Client: The target is the peptidase S9 prolyl oligopeptidase catalytic domain-containing protein from Faecalibacterium sp. An77, and the binder is a nanobody. Residues are numbered straight along each chain.

Target sequence: MRLRARRKVAKEIFIRDIFLSWYAKGINFRIDNIEKLIEWLKRETEGYDEIVTIGNSAGGYMAVICGCALHAKRIFSICGQFSLSHHNGHTATNPLLVKYGKEKFYENYRMIQKNTQIPVYYIYSHGVDHDCEQASYVEPLDNVRTIAVDSARHGKTLNPFDFPVLFSMEQEQLEGLFNAFAGRVVTADAVSIRIKGKIWLKKNKIMSKVVKIKTKFLYR
Starting nanobody sequence: QVQLQESGGGLVQPGGSLRLSCSASGSIFWIRRMGWYRQALGKQRELVANIYHKGIANYIDSVKGRFTISRDNAKNMVYLQMNSLKPEDTAVYFCNARAILDPDSPDSYDYWGQGTQVTVSS

A model of the two together, with the target as the first chain:
Amino acid sequence: MRLRARRKVAKEIFIRDIFLSWYAKGINFRIDNIEKLIEWLKRETEGYDEIVTIGNSAGGYMAVICGCALHAKRIFSICGQFSLSHHNGHTATNPLLVKYGKEKFYENYRMIQKNTQIPVYYIYSHGVDHDCEQASYVEPLDNVRTIAVDSARHGKTLNPFDFPVLFSMEQEQLEGLFNAFAGRVVTADAVSIRIKGKIWLKKNKIMSKVVKIKTKFLYR
Amino acid sequence: QVQLQESGGGLVQPGGSLRLSCSASGSIFWIRRMGWYRQALGKQRELVANIYHKGIANYIDSVKGRFTISRDNAKNMVYLQMNSLKPEDTAVYFCNARAILDPDSPDSYDYWGQGTQVTVSS
């Protein structure tokens, strides 16, 4: 799970689930549960204007919990879980989830429902049944935007070089991108083309400003 | 409690068409998924198609291109348009819904209709 805190000086916090516990055992021996992790993140993000949480799979699960608890500007989840209830079959048979018990897990789709001011951007593999089941917990929610990618592999959705651009987009760009692909299954290449189109336009605006400056110097 | 009511079954000749409908009623917070299953005589119930809230649908290979599932979320309805029907499509067709009844409960339940018979005469 990645968290970004922003004002004039950007801060990036990288949090790994080293115990493979969906963060139920926290991130280290000192921060050994989810509640301690949230408390520590509150201190580390104090004084910042905007927080963005980002995660893949278990990191996506935690990005929602932390994003809601920290009042994030927006949340990104790639194939993340919204329910770890053992009633959903997949989680009932996962030995690591059984080992750590149900009581340490969050039904984080409820947190999204109670925090309708926070947009959630969810990208998932349509060819993976349990990813489709996870998406179904949040698709009816007004603050959730989804892209269903034609992929048969958990956690492999978009082209890897597209993610840094995606996570840096402004709110209006994100809404336009997700609305363009709503309600259908799309290829990673189709999403890449639309993302690269936005980079190309931004780069051309920067190059135009540079050309202006060079022209002025030449007339001197 | 959720009740599912199927309609639209019947007898049809090979190559014909039928449209199945299913309505969901009762105390429902939301329906995550609706779908159709079928059970031929002496066989296990099998998935035919399902559809999620945003309209993303899945089909088994044997019906792909012939059957179309659709959903009306405002009416809690699901439909199965069955074209180019074959004798092997003969079965009892069951509506299925996976739903959350209470936003404060972690549980999601599967609900089933009573079934509607589809018979494709050879």

Structures and binding effects alike are computed from a model's view of the interface; nothing here is measured. The first mutant is F29Y/R33L/I56V, with two replacements in CDR1 and one in CDR2. How does it fare?

Consultant: It is predicted to diminish binding, so the starting design remains the running best. There, the binder's Arg33 forms a salt bridge with target Glu133, Ile56 lies against target His126, Arg184 and Val185, and Phe29 only grazes target Gln113. The mutant's own contacts are too uncertain to read. Leu33 cannot carry arginine's charge, which probably hurts, but the three replacements cannot be separated.

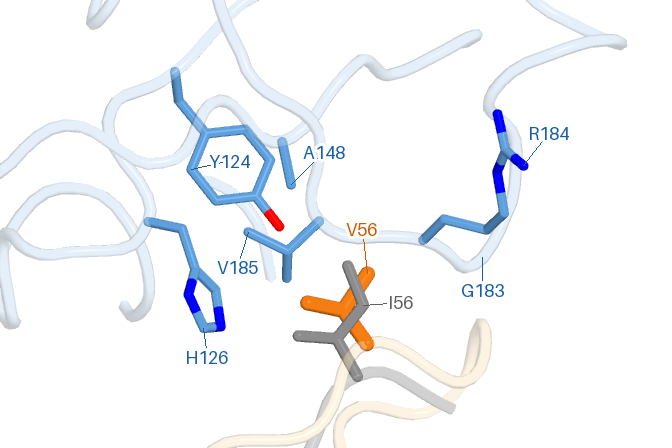
I56V, with the old side chain in gray, the new one in orange and target residues, including His126, Arg184 and Val185, in blue. These views use one predicted model apiece and draw its polar contacts as dashes; the text goes by what most predictions agree on, which may be fewer bonds.

Client: Next is K54R in CDR2, on the starting design. What does the longer-armed base do?

Consultant: Computed binding goes up, and Arg54 is carried forward. Lys54 rests against target Glu139. Arg54 keeps that contact, and its side chain adds hydrogen bonds to target Thr146 and to the backbone of target Glu139, Leu141 and Val144. Arginine probably suits this spot because it stays positive beside an acid and has more hydrogen-bonding groups than lysine.

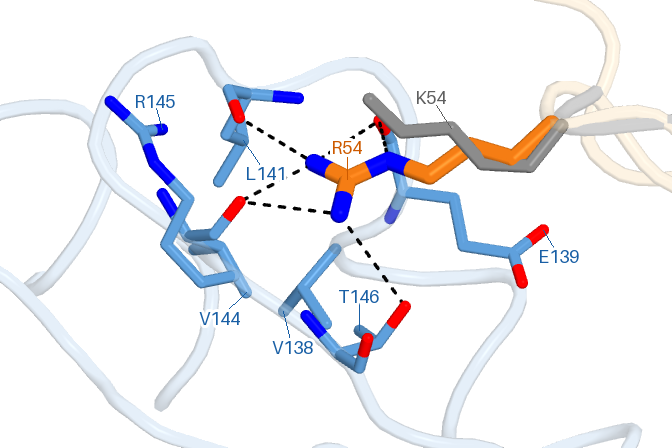
K54R beside target Glu139, Leu141, Val144 and Thr146.

Client: On that running best, the next mutant is W30R/I100F, one replacement in CDR1 and one in CDR3. What is the effect?

Consultant: It is predicted to destabilize the complex severely, and neither replacement is kept. Trp30 lies against target Tyr109, Pro140 and Leu141, while Ile100 touches target Tyr109 and Tyr137. No dependable placement emerges for the new side chains. Arg30 puts a charge where a broad aromatic surface was, a likely cause, though Phe100 may contribute.

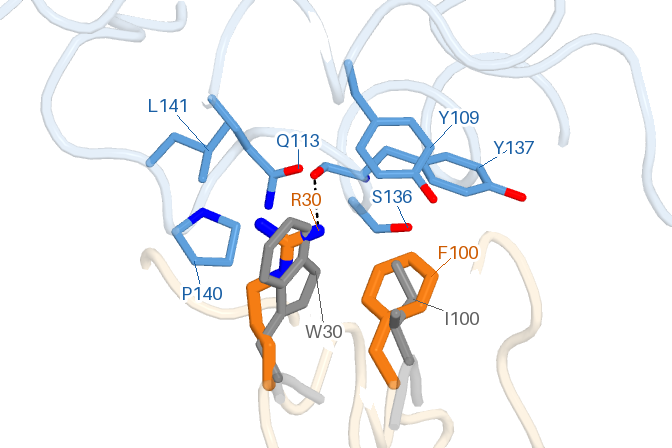
W30R and I100F near target Tyr109, Tyr137, Pro140 and Leu141.

Client: What about R32L/H53F/S105N, which touches all three CDRs?

Consultant: Computed binding stays about level, so the running best does not change. Leu32 loses arginine's salt bridge with target Glu133 and its hydrogen bonds, but still touches target Ser136 and Tyr137. Phe53 keeps histidine's contacts with target Glu139 and Pro140, while Asn105 loses a backbone hydrogen bond to target Arg110. Elsewhere, the binder's Arg98 and Asp107 gain hydrogen bonds to target His87 and Ser85, which may offset the losses.

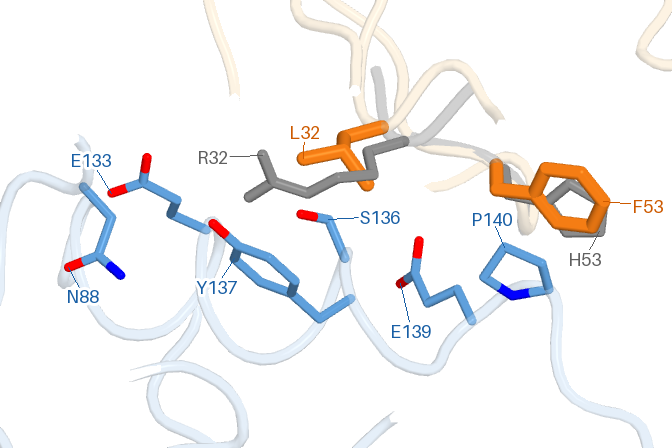
R32L and H53F near target Glu133, Ser136, Tyr137, Glu139 and Pro140.

Client: Then comes Y52L/D102H/S105R, one replacement in CDR2 and two in CDR3. Does it help or harm?

Consultant: This mutant outperforms the running best in silico, and all three replacements are carried forward. Tyr52 touches target Cys132 and Ser136 and hydrogen-bonds to Glu133; Leu52 instead rests on target Ser136 and Glu139. His102 makes no lasting contact, and Arg105 merely brushes target Arg110. Meanwhile the binder's Arg33 gains a salt bridge with target Asp129. That extra charge pairing plausibly helps, but the contacts don't show which replacement deserves credit.

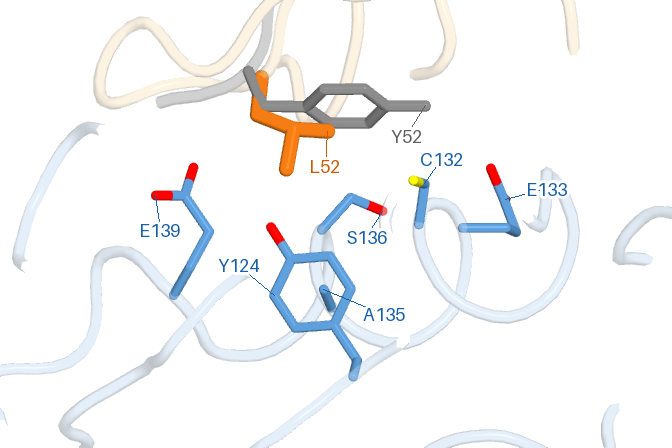
Y52L near target Cys132, Glu133, Ser136 and Glu139.

Client: On this new running best, R32E/A57G reverses a charge in CDR1 and trims a residue in CDR2. What follows?

Consultant: Computed binding goes down sharply, and both replacements are dropped. Arg32 forms a salt bridge with target Glu133 and also contacts target Ser136 and Tyr137; Ala57 offers a backbone hydrogen bond to target His126. The mutant's contacts cannot be trusted. Glu32 would set one acid near another, so repulsion is a likely factor, though A57G is not ruled out.

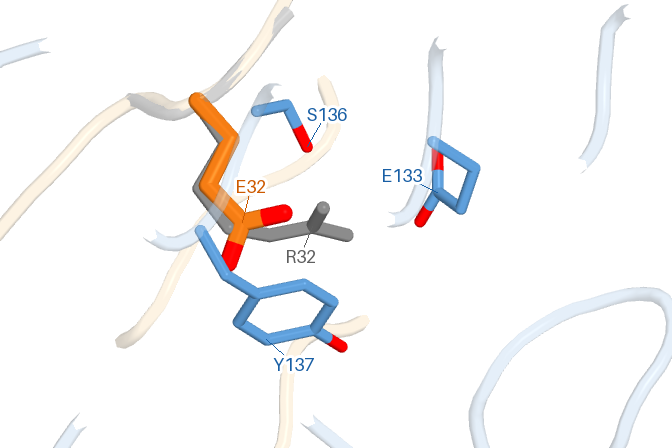
R32E laid onto the earlier design's pose, with target Glu133, Ser136 and Tyr137.

Client: R33L/R98A removes two arginines, one in CDR1 and one in CDR3. How does the complex respond?

Consultant: It is predicted to lose a great deal of binding, so both arginines stay. Arg33 forms salt bridges with target Asp129 and Glu133, and Arg98 forms another with Glu133. Neither leucine nor alanine can replace a positive charge facing these acids, which probably explains the drop, although the two losses are not separated.

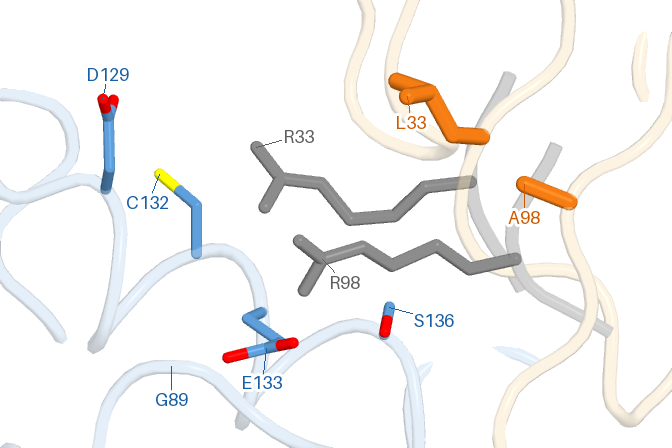
R33L and R98A near target Asp129, Cys132, Glu133 and Ser136.

Client: The next mutant is R33Y/R54W/R105K, which puts aromatics at two arginine positions and lysine at a third. What is predicted?

Consultant: It underperforms the running best by a wide margin, and nothing is carried forward. Besides Arg33's salt bridges, it gives up Arg54's hydrogen bonds around target Glu139 and Pro140. Arg105 has little contact to lose. The new arrangement is unclear, but Tyr33, like Leu33, lacks the positive charge, a probable part of the problem.

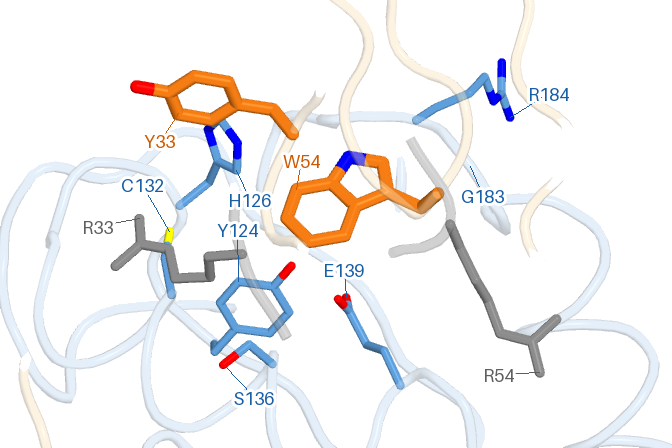
R33Y and R54W near target Cys132, Ser136, Glu139 and Arg184.

Client: S108P is a single replacement in CDR3. Does proline fit there?

Consultant: Not on this background: it is predicted to diminish binding strongly, and Ser108 is retained. Serine only skims target His87, Asn88 and Tyr137, so few contacts are at stake. Proline's rigidity may disturb the loop, but the contacts don't settle it.

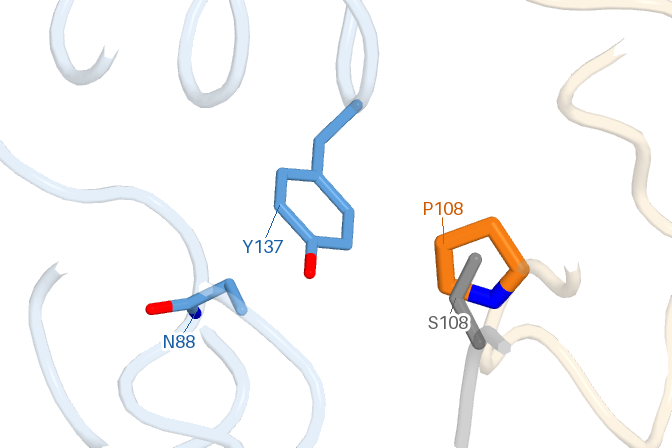
S108P near target Asn88 and Tyr137.

Client: Now W30M/R32L/S108P places that proline alongside two CDR1 replacements, on the same running best. What happens?

Consultant: Computed binding goes up, and all three are carried forward. Met30 touches target Tyr109 and Tyr137, where Trp30 had touched Tyr137 and Pro140. Leu32 again gives up the polar links but keeps target Ser136 and Tyr137, and Pro108 now lies against target His87. Two greasy side chains probably suit these tyrosines. Since S108P alone fares badly, the gain depends on its company, for reasons the contacts don't reveal.

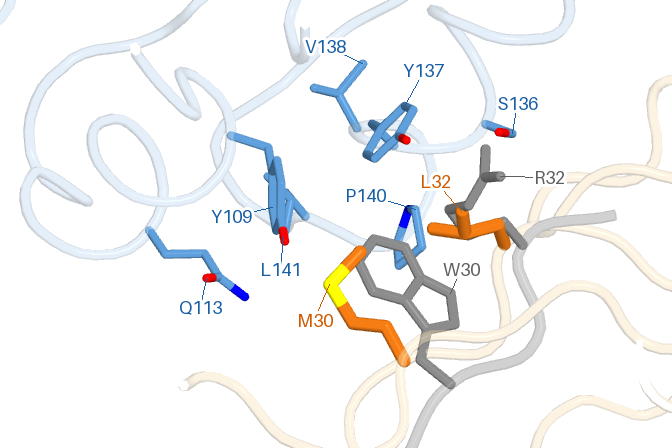
W30M and R32L near target Tyr109, Ser136, Tyr137 and Pro140.

Client: On the updated running best, L32F swaps one greasy CDR1 side chain for an aromatic one. Any change?

Consultant: It is predicted to destabilize the complex, so Leu32 stays. Phe32 keeps leucine's contacts with target Ser136 and Tyr137 and even adds target Tyr109. The contacts therefore don't explain the decline; phenylalanine's greater bulk is one possibility.

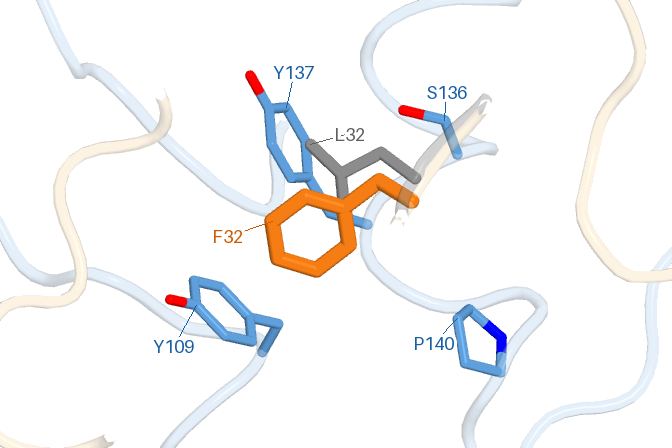
L32F near target Tyr109, Ser136 and Tyr137.

Client: A57P/D107E/Y109F alters one CDR2 residue and two in CDR3. How does it compare?

Consultant: Far worse, according to the predictions, and none of it is kept. Pro57 preserves the backbone hydrogen bond to target His126. Glu107, however, loses aspartate's hydrogen bond to target Ser85, and the binder's Phe109 loses tyrosine's contacts with target His87, including a hydrogen bond. Phenylalanine lacks the hydroxyl, so lost polar contact is a reasonable suspect, with the shares unresolved.

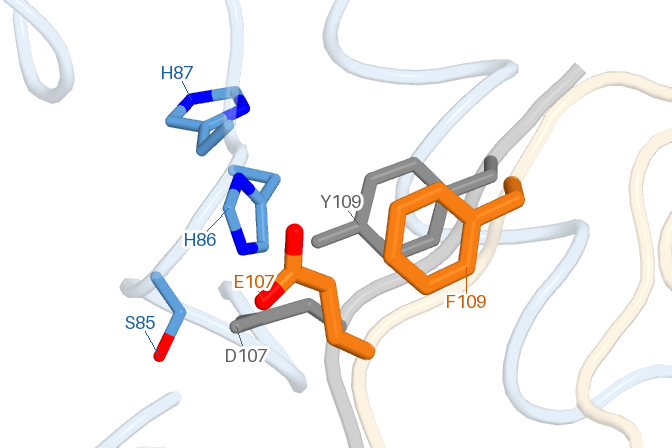
D107E and Y109F near target Ser85, His86 and His87.

Client: F29Y/R54S changes one residue in CDR1 and one in CDR2. What does the model favor?

Consultant: It favors the mutant, which is predicted to boost binding, so Tyr29 and Ser54 join the running best. Phe29 only skims the target, whereas Tyr29 hydrogen-bonds to target Gln113. Ser54 gives up arginine's wider set of hydrogen bonds but keeps two kinds to target Glu139, one from its backbone and one from its side chain. Tyrosine's added hydroxyl may help, but the pair's effects are not separated.

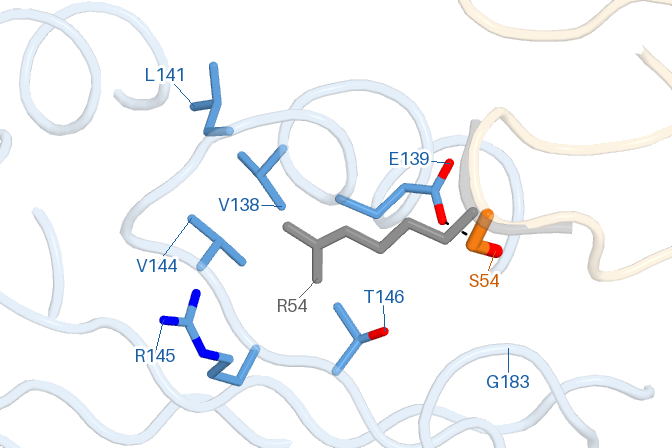
R54S near target Glu139, Leu141, Val144 and Thr146.

Client: S54E then puts an acid at that CDR2 position. What is the result?

Consultant: Computed binding falls steeply, and Ser54 stays. Serine hydrogen-bonds to target Glu139; no trustworthy position emerges for Glu54. With a single replacement the loss belongs to it, and repulsion between like charges is the likely reason.

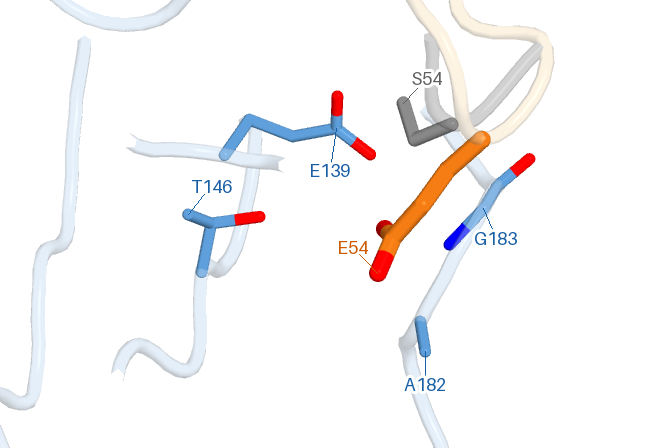
S54E near target Glu139, Thr146 and Gly183.

Client: N58Y/D107Q makes one replacement in CDR2 and one in CDR3. Where does that lead?

Consultant: To a large predicted loss, so the running best stands. Asn58 hydrogen-bonds to target His126, which Tyr58 only grazes. Gln107 loses aspartate's link to target Ser85 and its contact with target His87. Like Glu107, it is longer than aspartate, which may be why Ser85 is lost, but Tyr58 could be equally to blame.

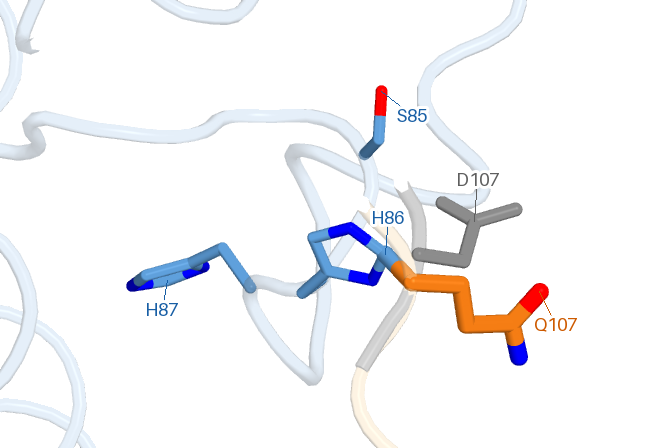
D107Q near target Ser85, His86 and His87.

Client: Finally, I56W enlarges a greasy CDR2 side chain. What does that do?

Consultant: It is predicted to weaken the complex greatly, and Ile56 remains. Isoleucine rests against target Gly183 and Arg184, while tryptophan finds no convincing placement. Its much larger size is the probable obstacle.

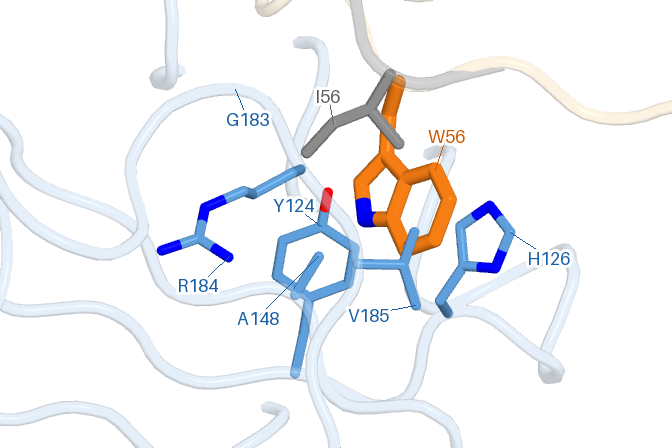
I56W laid onto the earlier design's pose, with target His126, Gly183, Arg184 and Val185.

Client: Which design is best overall, then?

Consultant: The one carrying F29Y/W30M/R32L/Y52L/K54S/D102H/S105R/S108P, which far outperforms the starting design in silico.

Final nanobody sequence: QVQLQESGGGLVQPGGSLRLSCSASGSIYMILRMGWYRQALGKQRELVANILHSGIANYIDSVKGRFTISRDNAKNMVYLQMNSLKPEDTAVYFCNARAILHPDRPDPYDYWGQGTQVTVSS

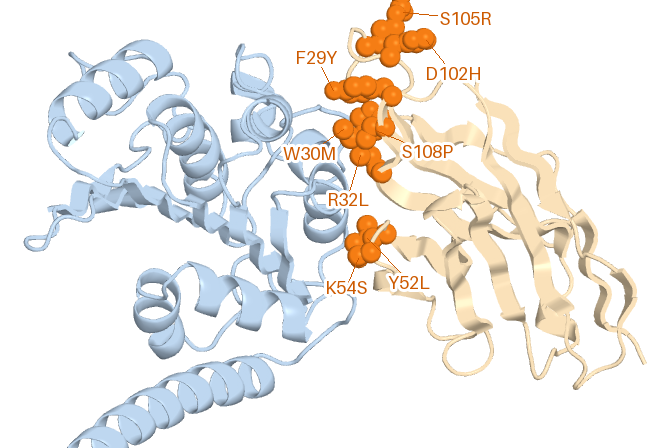
The whole final complex, target in pale blue and binder in pale orange, with side chains that differ from the start as orange spheres.

Client: What does this target want from a binder?

Consultant: The predictions favor positive charge facing target Asp129 and Glu133: keep arginine at 33 and 98, since every mutant lacking Arg33 loses, though always in combination. Near target Tyr109 and Tyr137, they favor methionine at 30 and leucine at 32; Phe32 alone is worse, and the mutants with Arg30 or Glu32 fail badly. Position 54, beside target Glu139, accepts arginine or serine but not glutamate. Position 56 wants a mid-sized greasy side chain: tryptophan alone fails, and valine appears only in a losing trio. Leu52 and Tyr29 come with gains, but in company. Asn58, Asp107 and the binder's Tyr109 supply polar contacts best left alone, though their replacements are never tested singly. Pro108 is favored only alongside Met30 and Leu32. Above all, avoid acids beside the target's acids, oversized side chains at 56, and judging a replacement apart from its background.